# Shaping an antibody Fv against ThiS

The target is ThiS from Lederbergia lenta, a small sulfur-carrier protein of thiamine biosynthesis. The site covers a face of its sheet, a nearby short helix and loops, and the glycine-rich C-terminal tail.

Target sequence: MQIVLNGKMQEIPIEVTRVKELIHFLSLNKDLAIVEQNGRILGRSEWSEMEITDNDHFEIVQFVGGG

Starting Fv: VH: QVQLVESGPALVKPTQTLTLTCSFSGFSLSTSYYAVSWIRQPPGKALEWLALIFWNDNKFYSSSLKTRLTISKDTSKSQVVLTMTNMDPVDTATYYCARIGLGTFSEEDGLDLWGRGTLVTVSS VL: QPVLTQPPSASGTPGQRVTISCSGSSSDPGLIGLSWYQQVPGTAPKLLIYGDNSRASGVPDRFSGSKSATSASLAISGLQSEDEADYYCAALHQEEDIYVVFGGGTKLTVL

Here is the predicted structure of the unmutated complex.
């Protein structure tokens, strides 16, 4: 299965089916991550429920600072 | 150089709608991973967050004030606008806009920049 | 109830080390990206620390941030009279909605 991650095509394993698993697969620090799926920023409580669909568009960024 | 400047009325009457504009330069709020936030500070009191808008136009509001607030951006004018309805004397504060830096996991510049603030007085 | 709790005041003498605590950030899994701000009276807040423990550009080494499982703190070593200011911790909360949380602020007095 493939997705668009931060503007680049990314192949992901078939066992990665939820956003929470994608964060783990990418070895990202979940305590800093902000996830946008198909134009919508997800609340953290949604990560375990939101399914990944083939060709989904993700922007995953980290909160660095600010008010 | 990166800069944010707040503008709007210094004095409003109770029940009026406040409109504040954050004019910014030196970054894009559409093609770069930034957000812009509004914060206020009543005289002698703590900072209170109001709202934010992300580069992708996602918007979030303080839960206690969300029925009174609207945030929007005009990327062609490099502006973020906040409106707040039904102003009351307790809303007297300095209002700030501030940039929130959001890096991809390959960037490490902690970017936070505040405007100078604008004092809004609500009086009868 | 506030999510981030700070002592209302702190004090020290020049040259000493002072710490300011920020409680609530370690116990709430929705809070991310702890930051610290300095506000000199009559000015806008200035970012000191971001990402829990990283110093913002131009901030002296004597400012440091730390975060443990139970609390977070800002430390100022080699205290100087110019450090007299209000200090705020802040974080992003993203469990259901996304919003910014500020601590109540700490007034630091240099004696």
């Amino acid at each position: 299965m493939q997705i668009v991650l931060n503007g680049k095509m990314q192949e992901i394993p078939i066992e990665v089916t939820r956003v929470k698993e994608l964060i783990h697969f990418l070895s990202l620090n979940k305590d800093l991550a902000i996830v946008e799926q198909n134009g919508r920023i997800l609340g953290r409580s949604e990560w375990s429920e939101m399914e990944i669909t083939d060709n989904d568009h993700f922007e995953i960024v980290q909160f660095v600072g600010g008010g | 150089q990166v800069q944010l400047v707040e503008s709007g009325p210094a004095l409003v009457k109770p029940t009026q709608t406040l409109t504040l504009t954050c004019s910014f330069s030196g970054f894009s709020l559409s093609t770069s991973y930034y957000a812009v936030s509004w914060i206020r500070q009543p005289p002698g009191k703590a900072l209170e967050w109001l709202a934010l808008i992300f580069w992708n136009d996602n918007k979030f509001y303080s839960s206690s004030l969300k029925t009174r607030l609207t945030i929007s951006k005009d990327t062609s004018k490099s502006q973020v606008v906040l409106t707040m309805t039904n102003m009351d004397p307790v809303d007297t504060a300095t209002y700030y806009c501030a940039r929130i830096g959001l890096g991809t996991f390959s960037e490490e510049d902690g970017l936070d920049l505040w405007g100078r603030g604008t004092l809004v007085t609500v009086s009868s | 109830q506030p999510v981030l709790t700070q002592p209302p005041s702190a004090s020290g003498t020049p040259g000493q080390r002072v710490t300011i605590s920020c409680s609530g950030s370690s116990s709430d899994p929705g809070l991310i990206g702890l930051s610290w701000y300095q506000q000199v009276p009559g000015t806008a807040p200035k970012l000191l620390i971001y990402g829990d423990n990283s110093r913002a550009s131009g901030v002296p080494d004597r400012f440091s941030g730390s975060k443990s499982a139970t609390s977070a703190s800002l430390a100022i070593s080699g205290l100087q009279s110019e450090d007299e200011a209000d200090y705020y911790c802040a974080a992003l909360h993203q469990e259901e909605d996304i919003y910014v949380v500020f601590g109540g602020g700490t007034k630091l007095t240099v004696l």

Numbering runs sequentially along each chain. Every structure and binding outcome here is a computed prediction, with no assay behind it. Antibody residues are marked heavy-chain or light-chain; the rest belong to ThiS. Each design is compared with the template, the best design so far.

## Design 1

The light-chain substitutions are P to T at position 29, I to L at 32, Q to N at 94 and I to V at 98. This variant is predicted to bind more weakly than the template. The original residues, in L1 and L3, reach D31, L32, A33, I41 and R44. The variant cannot be placed reliably, so no single cause emerges.

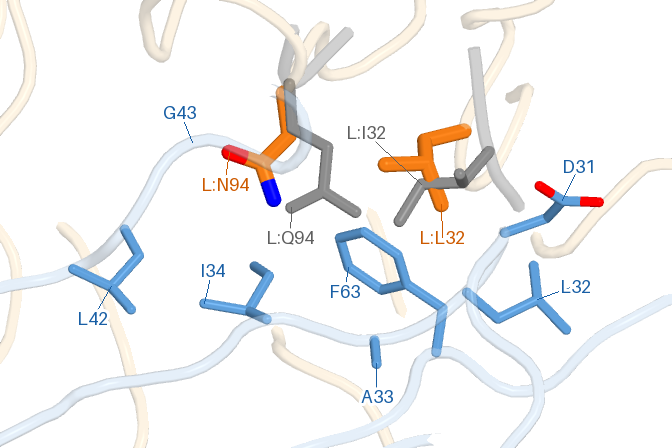
Light-chain I to L at 32 and Q to N at 94 near target D31, L32 and A33, with old side chains gray, new ones orange and the target blue. Dashes in these pictures mark polar contacts in a single prediction; some don't hold up in repeat predictions, and the text doesn't count them.

## Design 2

With light-chain Y to T at position 50, predicted binding is worse. This framework tyrosine rests against V64, which the shorter threonine may not reach, though the model gives no dependable pose to check.

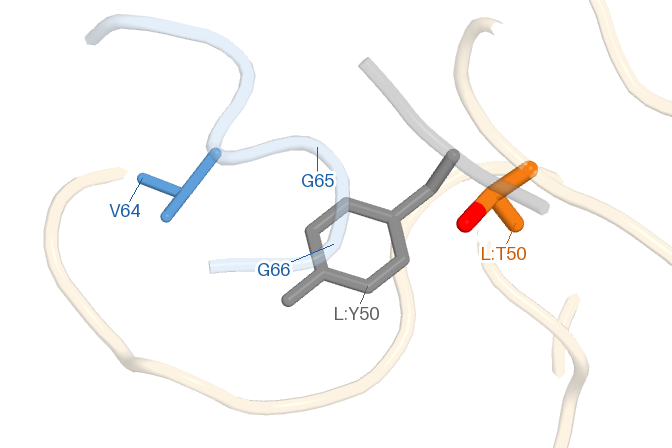
Light-chain Y to T at 50 beside target V64, G65 and G66.

## Design 3

Heavy-chain L to S at position 111 boosts predicted binding and becomes the template. The H3 leucine only grazes V64, and serine makes no lasting target contact. Heavy-chain F105 gains L5 while light-chain L92 loses I34. The benefit may be indirect; the contacts do not explain it.

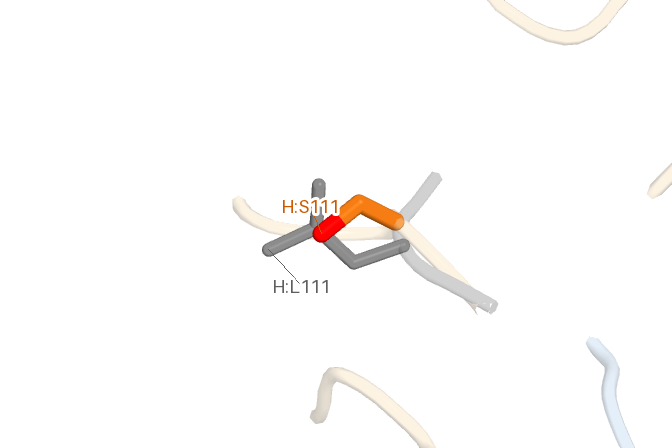
Heavy-chain L to S at 111, with no target residue near enough to draw.

## Design 4

With light-chain I to L at position 32 alone, computed affinity declines. Isoleucine touches D31, L32 and F63, whereas leucine keeps only D31. Moving the branch apparently costs the hydrophobic contacts.

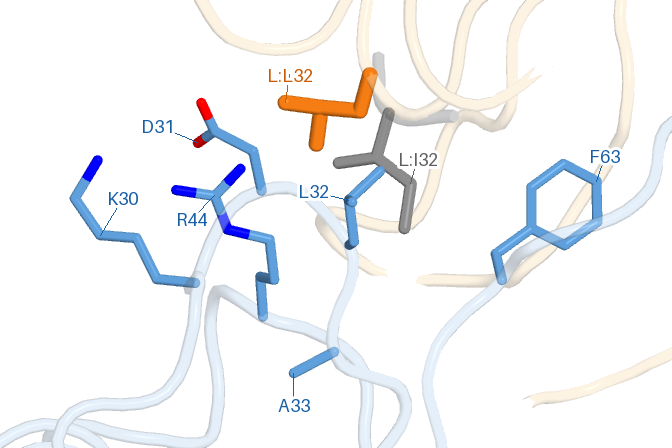
Light-chain I to L at 32 near target D31, L32 and F63.

## Design 5

This design combines heavy-chain N to W at position 58, F to G at 105 and D to E at 112 with light-chain Q to N at 94. It is predicted to be a much stronger binder, and all four substitutions enter the template.

The pose shifts. In H2, heavy-chain W58 trades backbone hydrogen bonds to G39 and I41 for broad contact with I34, E36, I41 and E59, including a hydrogen bond to E36. In H3, the longer heavy-chain E112 bonds to the G66 backbone, which aspartate only brushed, while heavy-chain G105 gives up packing against L5 and L28. Light-chain N94 keeps the A33 and R44 backbone bonds and adds bonds to the K30 backbone and R44 side chain. Heavy-chain L52 and F54 now meet F63. No substitution can be credited separately.

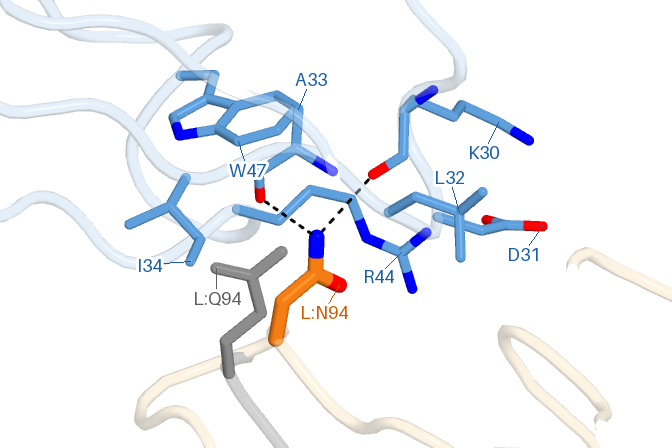
Light-chain Q to N at 94 among target K30, A33 and R44.

## Design 6

After heavy-chain I to V at position 100, modelled binding is worse than the template's. Both side chains contact F63 and G67 from H3, so the contacts leave this unexplained; valine may fill the space less snugly.

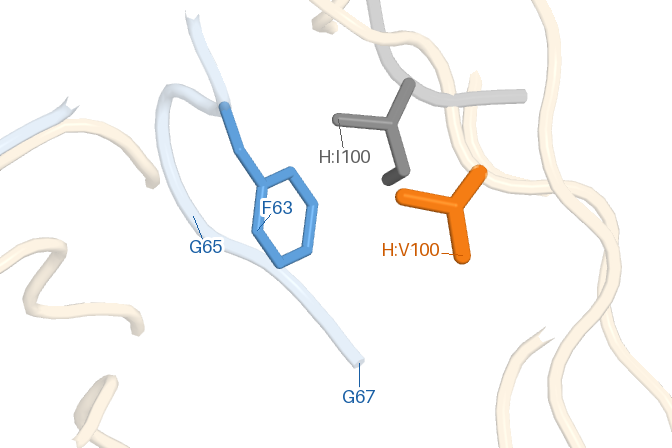
Heavy-chain I to V at 100 near target F63 and G67.

## Design 7

Heavy-chain F to T at position 54, N to P at 56, W to S at 58 and G to Y at 103 sharply reduce predicted binding. Threonine loses I34 and F63, and serine scarcely reaches E36 and I41. Proline meets E59 and tyrosine meets L28 and Q62, but these probably cannot replace the H2 aromatics' cover of the sheet.

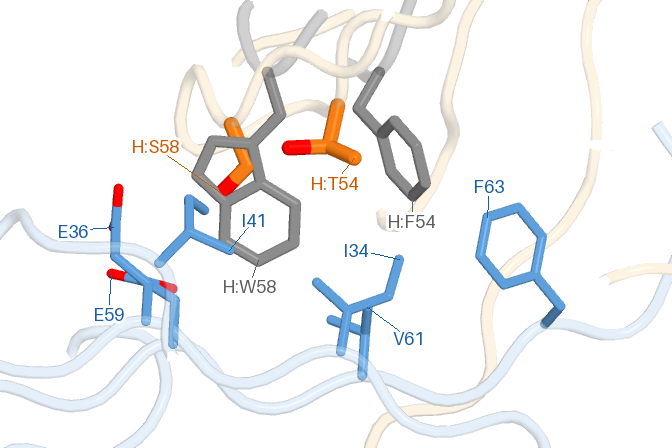
Heavy-chain W to S at 58 and F to T at 54 near target I34, E36, I41 and F63.

## Design 8

With heavy-chain N to V at position 56 and G to V at 105, plus light-chain G to L at 51 and I to D at 98, computed affinity falls steeply. The valines make only glancing contact, and leucine reaches L32 and V64. Aspartate loses the isoleucine's hold on I34 and F63, a hydrophobic patch that plausibly disfavors charge.

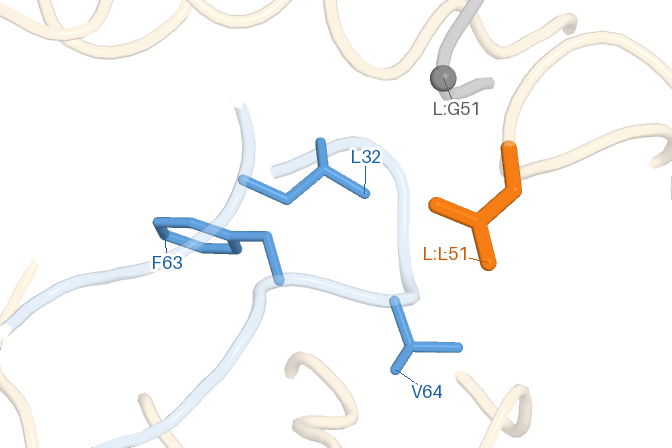
Light-chain G to L at 51 beside target L32, F63 and V64.

## Design 9

The variant with light-chain G to M at position 51 is predicted to be the weaker binder. Glycine in L2 just skims L32; methionine lies against L32 and V64. However, light-chain N94 loses its K30 and R44 backbone bonds, suggesting that added bulk nudges the target out of place.

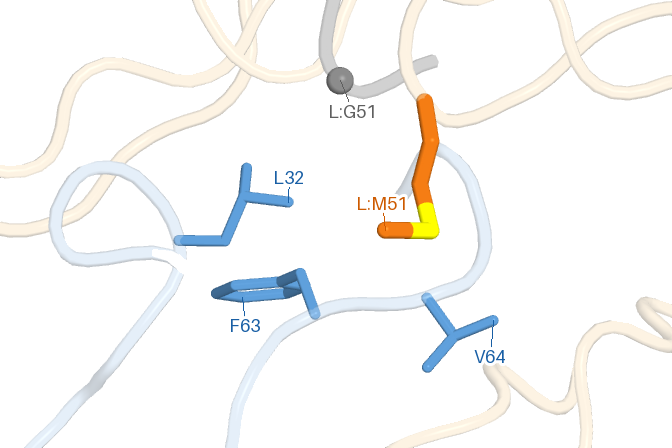
Light-chain G to M at 51 beside target L32, F63 and V64.

## Design 10

With heavy-chain L to S at position 102, predicted binding is far worse. This H3 leucine sits against V61 and F63, which serine only brushes, and heavy-chain Y33 also loses V61. A small polar group seems unable to cover this hydrophobic stretch.

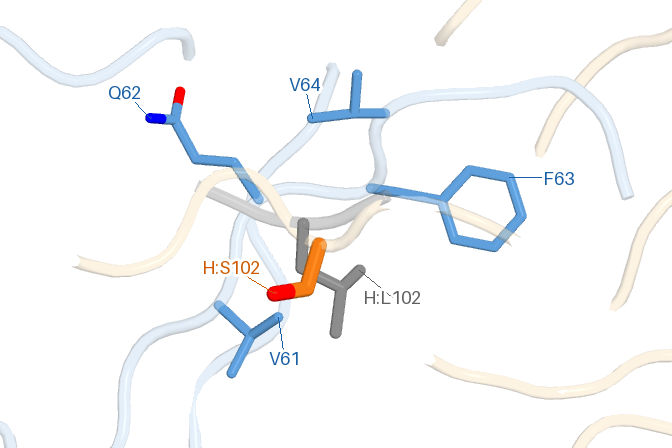
Heavy-chain L to S at 102 along target V61 to V64.

## Design 11

Heavy-chain L to W at position 52 and N to H at 56, with light-chain G to F at 51 and L to R at 92, greatly reduce modelled binding. Tryptophan adds a G67 backbone bond, histidine meets E59, and phenylalanine contacts L32, F63 and V64. Arginine keeps F63 but loses L32, and light-chain N94 loses its K30 bond. Crowding and charge near F63 may both contribute.

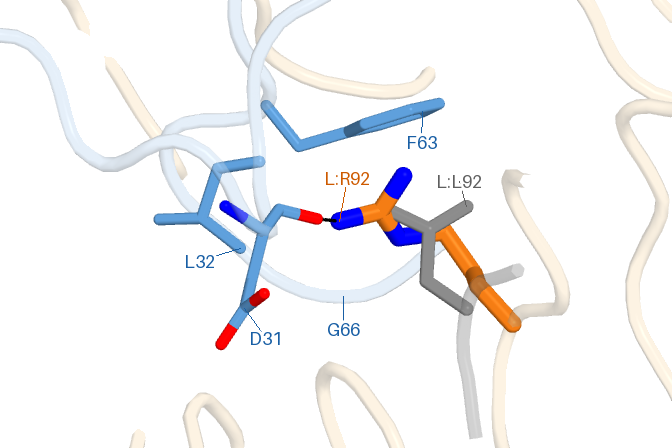
Light-chain L to R at 92 near target D31, L32 and F63.

## Design 12

With heavy-chain Y to K at position 33, L to P at 52 and G to Y at 110, plus light-chain N to D at 94, computed affinity drops markedly. The new tyrosine engages Q62 and V64, but lysine loses V61, proline loses F63, and aspartate loses the whole K30, A33 and R44 network. Unlike asparagine, aspartate has no side-chain donor for backbone carbonyls, which may matter.

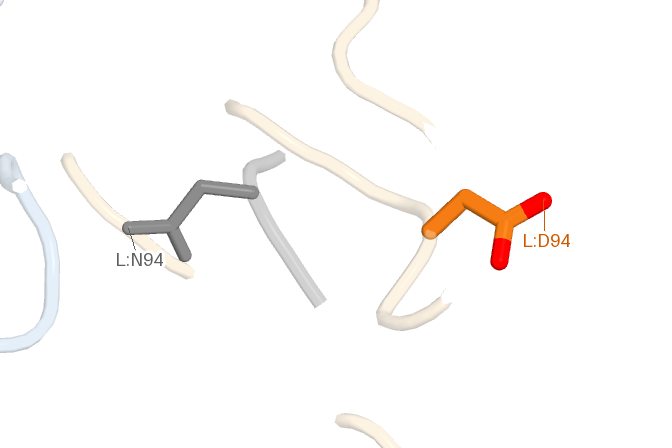
Light-chain N to D at 94, with the old binder overlaid on the new pose and no target residue close enough to draw.

## Design 13

Light-chain G to V at position 51 gives a weaker predicted binder. Like methionine, valine gains L32 and V64 while light-chain N94 loses its K30 bond; heavy-chain I100 also loses F63. Even a modest side chain seems to disturb the fit.

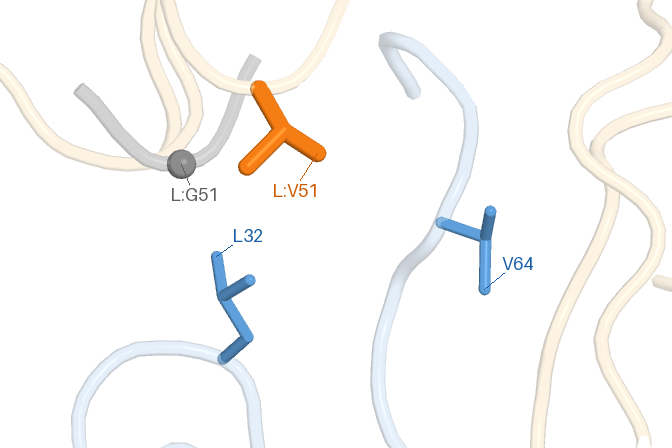
Light-chain G to V at 51 beside target L32 and V64.

## Design 14

After heavy-chain Y to F at position 33, F to Y at 54 and L to D at 102, with light-chain Y to K at 50, modelled binding is much worse. Phenylalanine loses V61, tyrosine exchanges I34 and F63 for V61, aspartate abandons V61 and F63, and lysine hardly reaches V64 and G65. Stripping hydrophobic cover from this strand is the likely cost.

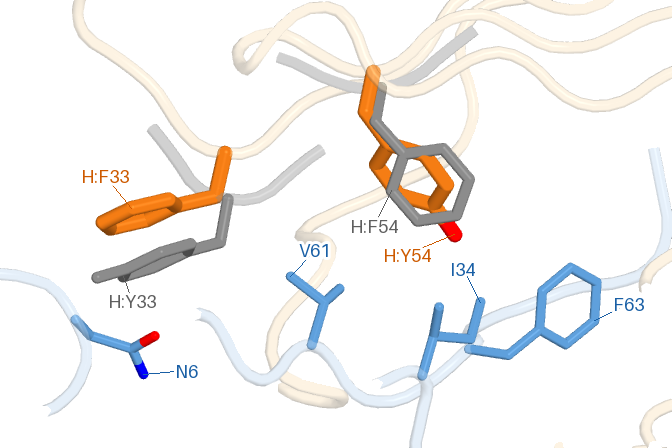
Heavy-chain F to Y at 54 and Y to F at 33 near target I34, V61 and F63.

## Design 15

Heavy-chain S to Y at position 37, T to F at 104 and E to L at 112, with light-chain L to F at 92, strongly reduce predicted binding. The heavy-chain phenylalanine gains L26 and L28, and the light-chain one swaps L32 for I34. Tyrosine and leucine forfeit the G67 and G66 backbone bonds, probably loosening a tail that has no side chains to grip.

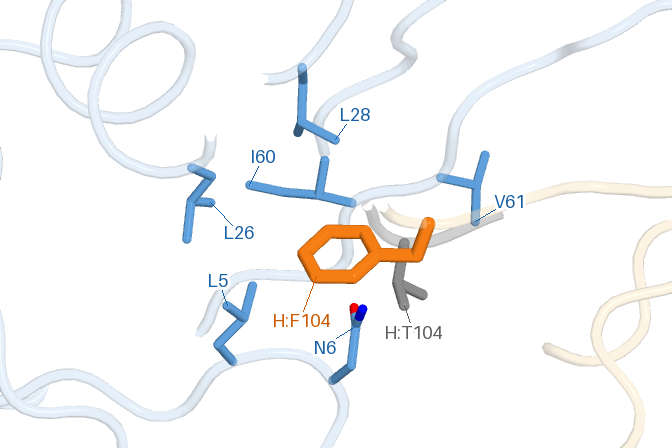
Heavy-chain T to F at 104 near target L5, L26 and L28.

## Design 16

With heavy-chain G to N at position 103, computed affinity is on par with the template, which stays unchanged. The backbone bond to Q62 survives, and asparagine adds a side-chain bond to Q62 and contact with V64, without evident benefit.

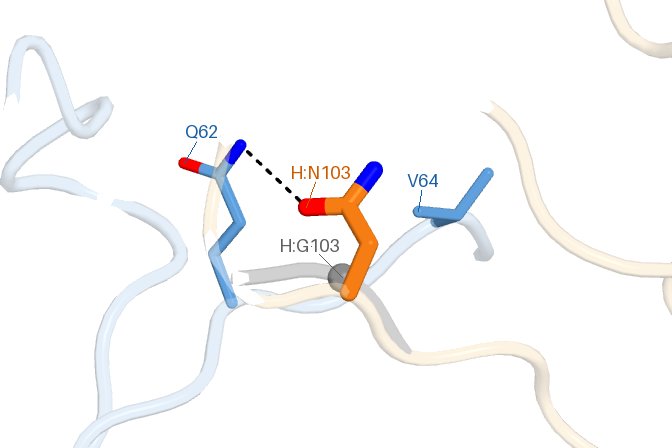
Heavy-chain G to N at 103 beside target Q62 and V64.

## Design 17

Heavy-chain I to H at position 100 yields a far weaker predicted binder. Histidine keeps F63 but loses G67, and heavy-chain S37 and E112 lose their bonds to the tail, although light-chain K67 gains a salt bridge with D31. Taken with the valine result, this suggests that isoleucine's particular shape matters.

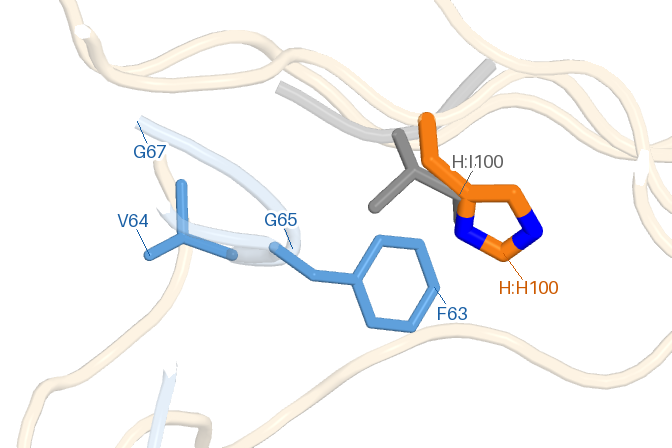
Heavy-chain I to H at 100 near target F63, G65 and G67.

## Design 18

With heavy-chain L to K at position 52, F to W at 54 and G to L at 110, plus light-chain S to N at 35, predicted binding is far worse. Lysine trades F63 for a G67 backbone bond, tryptophan adds V61, leucine meets V64, and asparagine remains marginal. The pose shifts, and heavy-chain Y33 loses V61 while heavy-chain I100 loses F63, so the additions seem to displace established contacts.

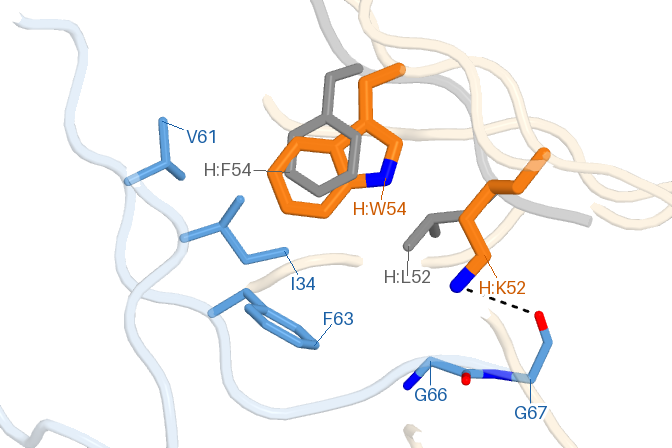
Heavy-chain F to W at 54 and L to K at 52 near target I34, V61, F63 and G67.

## What ThiS wants from a binder

The best overall is design 5, which includes the serine from design 3. It has a confidently modelled interface and is predicted to bind far better than the start.

Final Fv: VH: QVQLVESGPALVKPTQTLTLTCSFSGFSLSTSYYAVSWIRQPPGKALEWLALIFWNDWKFYSSSLKTRLTISKDTSKSQVVLTMTNMDPVDTATYYCARIGLGTGSEEDGSELWGRGTLVTVSS VL: QPVLTQPPSASGTPGQRVTISCSGSSSDPGLIGLSWYQQVPGTAPKLLIYGDNSRASGVPDRFSGSKSATSASLAISGLQSEDEADYYCAALHNEEDIYVVFGGGTKLTVL

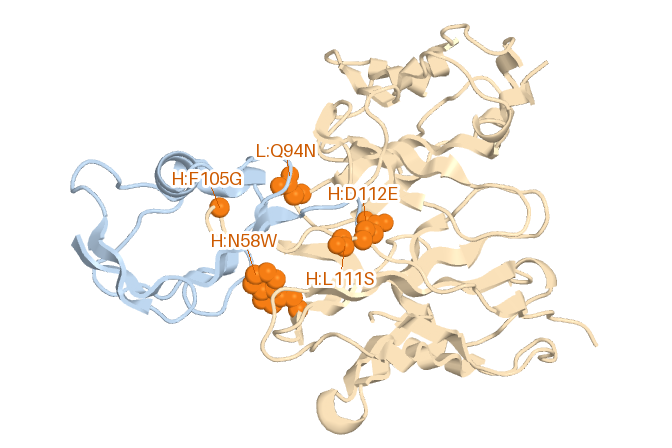
The final complex, with ThiS pale blue, the Fv pale orange and side chains changed from the start as orange spheres.

The predictions favor close hydrophobic cover of L32, I34, V61 and F63. Single substitutions support heavy-chain I100 and L102 and light-chain I32, along with light-chain Y50 against V64. Evidence for heavy-chain L52, F54 and W58 and light-chain L92 and I98 comes only from combined changes.

Around this core, the models favor polar partners for exposed backbone: heavy-chain S37 and E112 for the tail, the main chain of heavy-chain G101 and G103 for V64 and Q62, and light-chain N94 and E95 for the region around A33, R44 and S45. They also prefer glycine at light-chain 51 and serine over leucine at heavy-chain 111.

They disfavor polar or charged replacements in the core, bulk at light-chain 51, and new contacts that come at the expense of the tail's hydrogen bonds.